Fitting a nanobody to an Hpt domain

How can a binder cover exposed hydrophobic side chains while also satisfying the charges beside them? The Hpt domain-containing protein of Ralstonia solanacearum poses this problem on a largely helical surface, where isoleucine and methionine lie among arginines and an aspartate. All structures and binding outcomes here are computed, and none comes from an experiment.

Target sequence: MLTELFGTDPGQWRVLIDLFCDTVWQDLASLEAAIARRAVADIATAVHRIVGSARMFGHAPIGDAACAVERLAHGSDDSGHARPADLQSAVISLRMRIDAFRRQAQRCEWPDAVGSG

Starting nanobody (VHH): QVQLVESGGGLVQAGGSLRLSCAASGRISDDYAVGWFRQAPGKEREFVAAISWEDGSTYYADSVKGRFTISRDNAKNTVYLQMNSLKPEDTAVYYCAAIDENDYTINANSENHYWGQGTQVTVSS

Computed backbone of the complex, before any changes:
Amino acid sequence: MLTELFGTDPGQWRVLIDLFCDTVWQDLASLEAAIARRAVADIATAVHRIVGSARMFGHAPIGDAACAVERLAHGSDDSGHARPADLQSAVISLRMRIDAFRRQAQRCEWPDAVGSG
Amino acid sequence: QVQLVESGGGLVQAGGSLRLSCAASGRISDDYAVGWFRQAPGKEREFVAAISWEDGSTYYADSVKGRFTISRDNAKNTVYLQMNSLKPEDTAVYYCAAIDENDYTINANSENHYWGQGTQVTVSS
């Protein structure tokens, strides 16, 4: 379906990039809100979605940062303690990676299919 | 390449203020964030604050929000950390760091980032 519609058209790349950006941005907001409410199940759900989206899109920096958050969120279940500062640092790192990608996507015209490079 | 030199550390009373400076020699790419990490004795290094070189977005750890302010002076290629309402738990070696926002590395505190030598901040009760 998407392959038939998008082919190698640079504009269709833009659609996929924008979808990825919007998806992870929305899930990041959900993650941060869940942390503020200390809603453990919602934290796990939100970060798992970010990991999945990043893996599907193939964006390793966001994926790796999200995995670090996911591991720290689960650790608090097992040991009774992942330090709140460690979880927060991982979430800040994830946010920085998402922000950086969004700026690149907005600024970059994805050099007209030349972005094959 | 970038070299980072911290200054401004020292001994201060609880409730006091201190201003750290980080002078960068060399060009800082817009792809970097520059900021501060700290490490207390026997603890792992933790994030404090950072500022994106591209658009000036700032990031803070919850433990320092409202007390610390990060800023930069583009003309001097320098980042500042204004630390107010200091507490004994803020005692640590503070490291300036340049973090590549687009790097594929799996963590922000990896050896692929540039680090200063650190400056000691001691907050007495």

Numbering runs sequentially along each chain, without an antibody scheme. Each candidate is made from and compared with the template, the best design so far.

Q: What follows from S52->R/N102->T? Binder S52 in CDR2 hydrogen-bonds to target R103, and binder N102 in CDR3 grazes target P61 and A100.

A: Predicted affinity is lower, and the starting design remains the template. No reliable binding arrangement emerges. An arginine beside target R103 may be repelled, although the two substitutions are not tested separately.

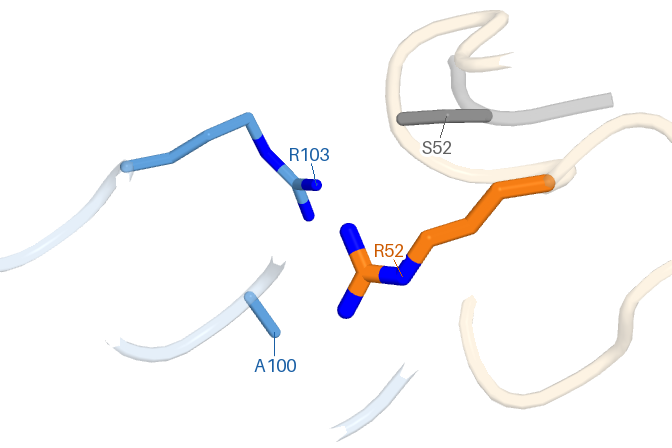
S52->R is shown with target A100 and R103, with the old side chain gray, the new one orange and target residues blue. Here and below, any dashes link polar atoms that lie close in one sampled model; the text counts only contacts that most of the models share.

Q: Binder N107 in CDR3 has no consistent contact with the target. How does N107->Y fare?

A: This candidate is expected to be a weaker binder and is dropped. Its placement on the target is uncertain, and the contacts do not explain the loss.

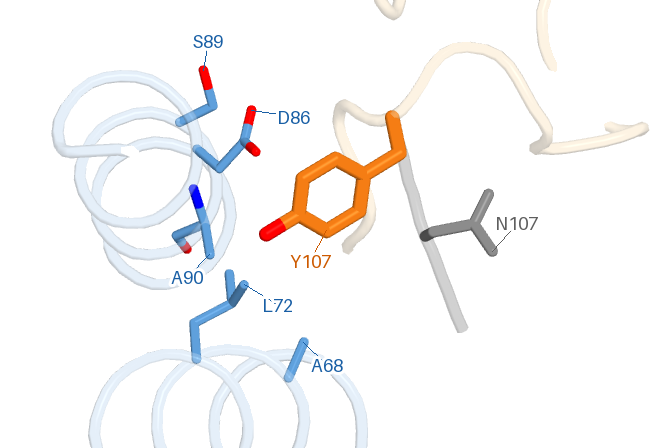
N107->Y is overlaid on the earlier pose, with target A68, L72, D86, S89 and A90.

Q: What does A50->S/Y59->N do in CDR2? Binder A50 has no regular partner, while Y59 rests against target R95 and M96 and hydrogen-bonds to target D99.

A: The pair is predicted to be severely damaging, so the template stays. The complex cannot be modelled with confidence. Asparagine probably lacks the surface and reach of tyrosine, though A50->S may contribute.

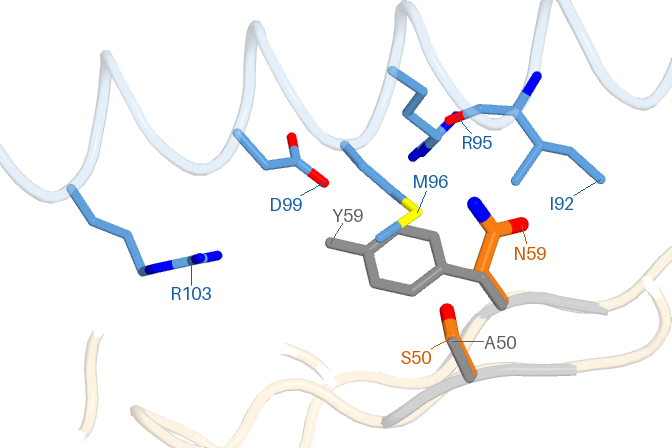
A50->S/Y59->N is overlaid on the earlier pose, with target I92, R95, M96, D99 and R103.

Q: What happens with S52->Q, which replaces the binder serine hydrogen-bonded to target R103?

A: Predicted affinity is higher, and this candidate becomes the template. Binder Q52 lies against target R103 in place of the hydrogen bond. Elsewhere, binder D103 gains a backbone hydrogen bond with target R97, while binder E54 loses its salt bridge to target R103. A longer, neutral side chain may cover the arginine without repelling it.

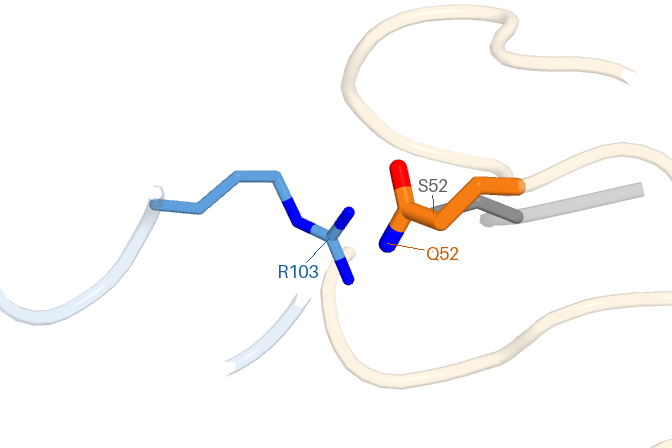
S52->Q is shown with target R103.

Q: In this template, binder Y104 in CDR3 leans on target P61 and R97 and makes a backbone hydrogen bond with the latter. What is the effect of Y104->T?

A: The substitution is predicted to be tolerated, with no clear gain, and is not carried forward. The threonine sits against target D64 instead. The tyrosine's contacts therefore seem replaceable.

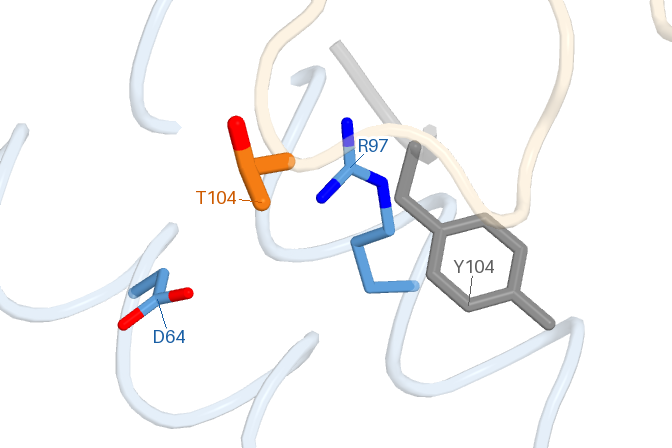
Y104->T is shown with target D64 and R97, with the old binder overlaid on the new pose.

Q: Binder Y59 now contacts target I92, R95 and M96 and hydrogen-bonds to target D99. How does Y59->L compare?

A: A much weaker binder is expected, and the template is unchanged. No dependable pose is found. Leucine is hydrophobic but has neither ring nor hydroxyl, which suggests that hydrophobicity alone is insufficient here.

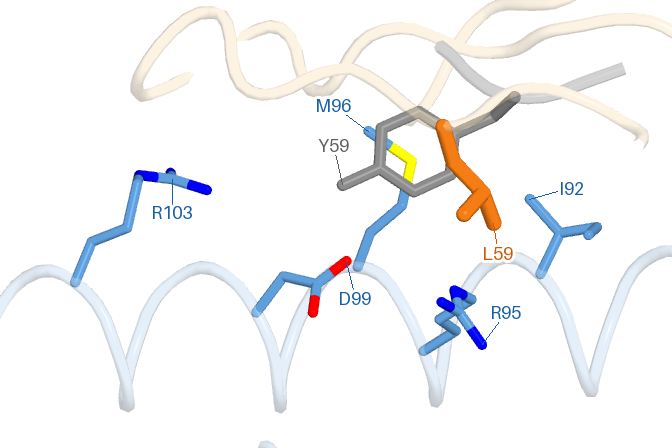
Y59->L is shown with target I92, R95, M96, D99 and R103.

Q: What about Y59->D, which puts an acid in place of the same tyrosine, beside target I92, R95, M96 and D99?

A: Predicted affinity is far lower, so tyrosine stays. The binder has no well-defined placement. Aspartate could in principle pair with target R95, but it removes the ring and may repel target D99.

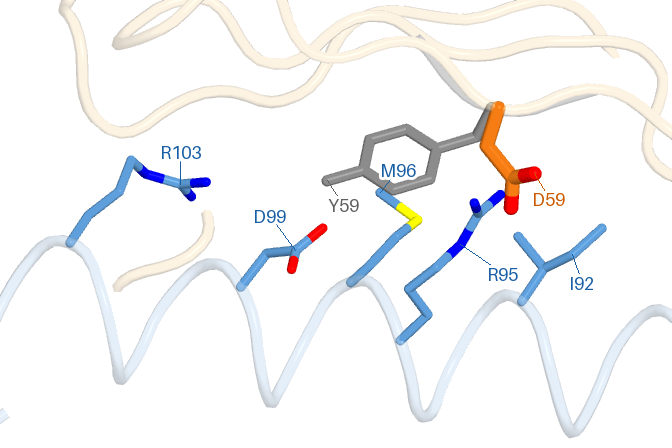
Y59->D is overlaid on the earlier pose, with target I92, R95, M96, D99 and R103.

Q: What results from A33->Y/Y104->G? Binder A33 in CDR1 only brushes target M96, while binder Y104 contacts target P61 and R97, with a backbone hydrogen bond to the arginine.

A: The pair is predicted to be advantageous, and both substitutions enter the template. Binder Y33 covers target M96 and hydrogen-bonds to its backbone and to target R103. Binder G104 has only slight contact with target S93 and R97, and binder D55 no longer rests against target R103, though their salt bridge remains. The new tyrosine plausibly suits this mix of nonpolar and polar groups, but neither substitution can be credited alone.

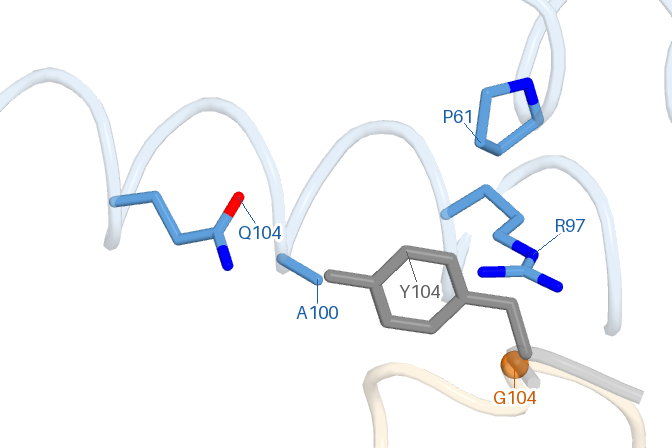
Y104->G is shown with target P61, R97, A100 and Q104.

Q: Binder S29 in CDR1 makes no lasting target contact. What does S29->F do?

A: Predicted affinity is about the same, and the template keeps serine. The phenylalanine also finds no partner, probably because it lies too far from the target. A salt bridge between binder D31 and target R107 disappears without evident net cost.

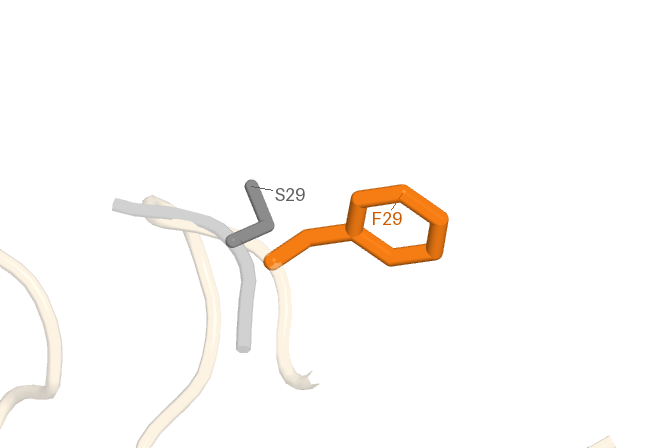
S29->F is shown, with no target residue near enough to draw.

Q: How does Y33->W/D55->G fare? Binder Y33 lies on target M96 and hydrogen-bonds to its backbone and to target R103, which also forms a salt bridge with binder D55 in CDR2.

A: This candidate is expected to bind far more weakly and is discarded. The binder shifts, placing its W33 against target I92, R95 and M96 and leaving its G55 without a partner. Binder Q52 leaves target R103 to hydrogen-bond with target R95 and D99, and binder D30 gains a backbone hydrogen bond with target R103. Binder E54 loses its salt bridge to target R107, and binder Y59 comes off target M96. The new contacts apparently cannot make up for those lost, though either substitution could be responsible.

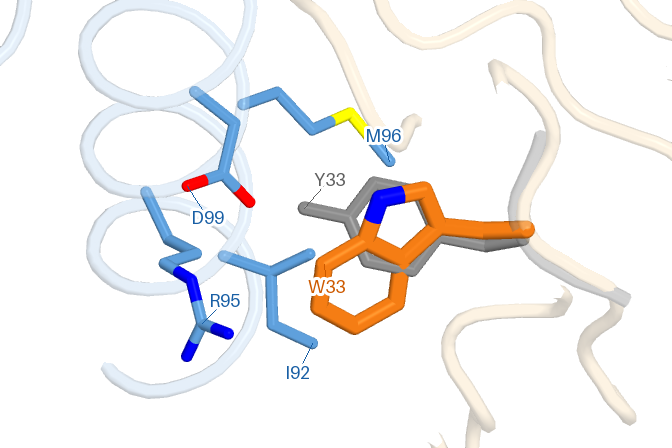
Y33->W is shown with target I92, R95, M96 and D99, with the old binder overlaid on the new pose.

Q: What does Y59->D do in a template that carries Y33? Binder Y59 still lies against target R95 and M96 and hydrogen-bonds to target D99.

A: It is again predicted to be highly damaging and is not kept. No convincing complex forms in the model. Although both tyrosines touch target M96, binder Y33 apparently cannot stand in for Y59.

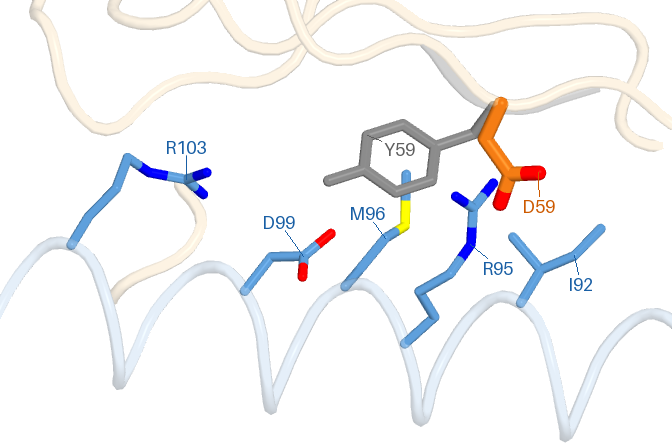
Y59->D is overlaid on the earlier pose, beside target I92, R95, M96, D99 and R103.

Q: Binder I99 in CDR3 has no persistent target contact. What follows from I99->W?

A: A stronger binder is expected, and W99 joins the template. The tryptophan just reaches target M96, and binder D55 again settles against target R103. So little direct contact hardly explains the gain, and the larger ring may instead help by supporting neighboring binder residues.

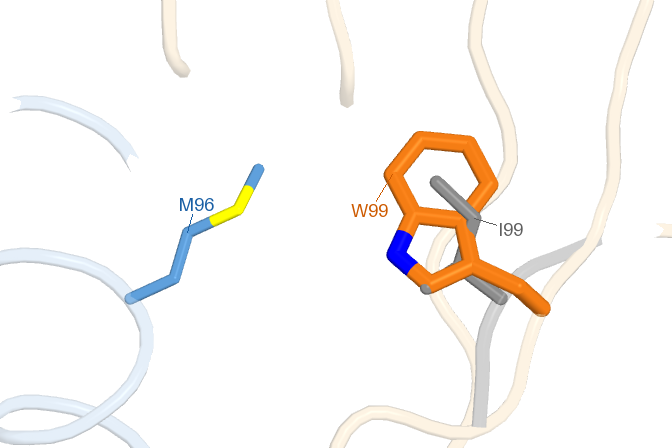
I99->W is shown with target M96.

Q: What is the effect of Y33->P/A50->S? Binder Y33 covers target M96 and hydrogen-bonds to its backbone and to target R103, while binder A50 now grazes that methionine.

A: Predicted affinity is much lower, and the template stands. The pose is unresolved. Proline cannot supply tyrosine's hydrogen bonds and may distort the backbone, but a contribution from A50->S cannot be excluded.

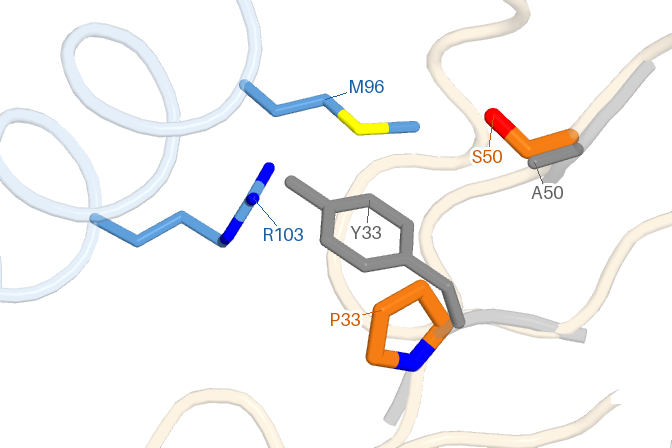
Y33->P/A50->S is overlaid on the earlier pose, with target M96 and R103.

Q: Binder S57 in CDR2 lightly touches target R103. How does S57->V compare?

A: Valine is predicted to be tolerated, with essentially no change, and is not adopted. It makes glancing contact with target R95 and D99. Trading one marginal contact for others probably matters little.

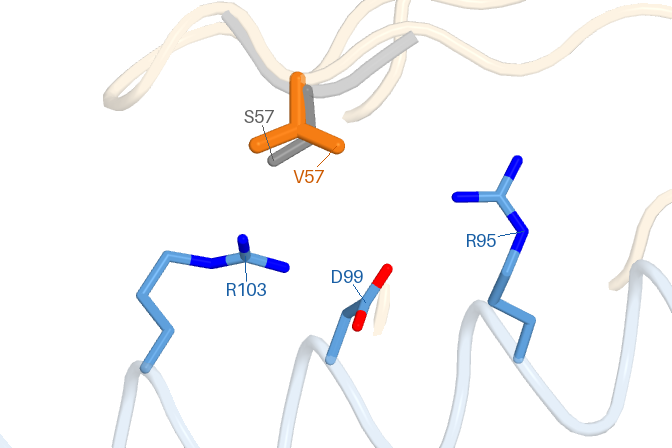
S57->V is shown with target R95, D99 and R103.

Q: What happens with Y33->I/D55->Q? Binder Y33 links target M96 and R103, and binder D55 both lies against that arginine and forms a salt bridge with it.

A: The candidate is expected to be a far weaker binder and is set aside. Its position on the target cannot be assigned reliably. Losing a hydroxyl and a negative charge together probably leaves target R103 poorly partnered, though each substitution's share is unknown.

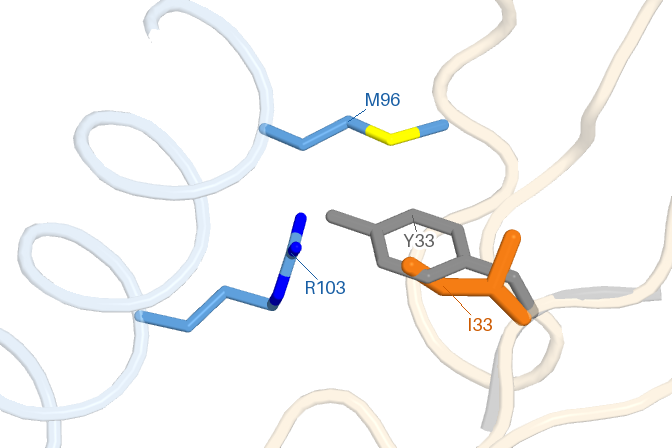
Y33->I is overlaid on the earlier pose, with target M96 and R103.

The best design overall carries A33->Y/S52->Q/I99->W/Y104->G. Its predicted affinity is far higher than that of the starting nanobody, and its interface is modelled with confidence.

Final sequence: QVQLVESGGGLVQAGGSLRLSCAASGRISDDYYVGWFRQAPGKEREFVAAIQWEDGSTYYADSVKGRFTISRDNAKNTVYLQMNSLKPEDTAVYYCAAWDENDGTINANSENHYWGQGTQVTVSS

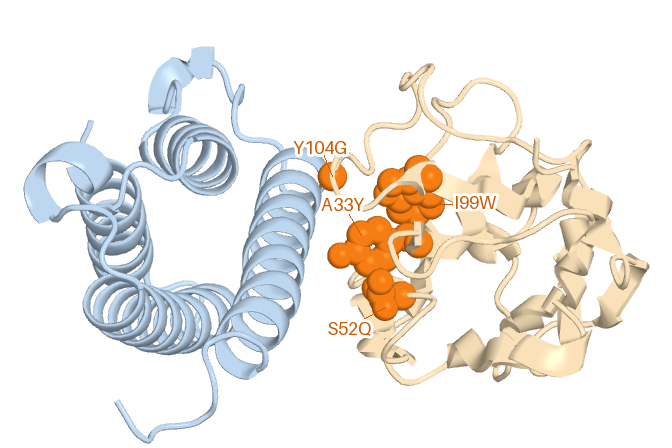
The whole final complex is shown with the target pale blue, the binder pale orange and side chains that differ from the start as orange spheres.

For this target, the predictions favor side chains that combine nonpolar surface with hydrogen bonding. Binder Y59 is the clearest case, spanning target R95 and M96 while bonding to target D99. Binder Y33 appears to play a similar part between target M96 and R103, although it is only ever changed alongside another position. Binder F47 in the framework and I106 in CDR3 add hydrophobic cover over target I92, and tryptophan is favored over isoleucine at binder position 99.

Around the arginines, the favored design is neutral and polar or acidic. Binder Q52, D55 and E101 surround target R103, binder D31 and E54 pair with target R107, and binder N102 makes a backbone hydrogen bond with target R97. Binder positions 29, 57 and 104 appear more permissive. The predictions argue against leucine or aspartate at binder position 59 and tyrosine at 107. With less certainty, because the substitutions come in pairs, they also argue against asparagine at 59, arginine at 52, and giving up the binder's Y33 or the charge of its D55.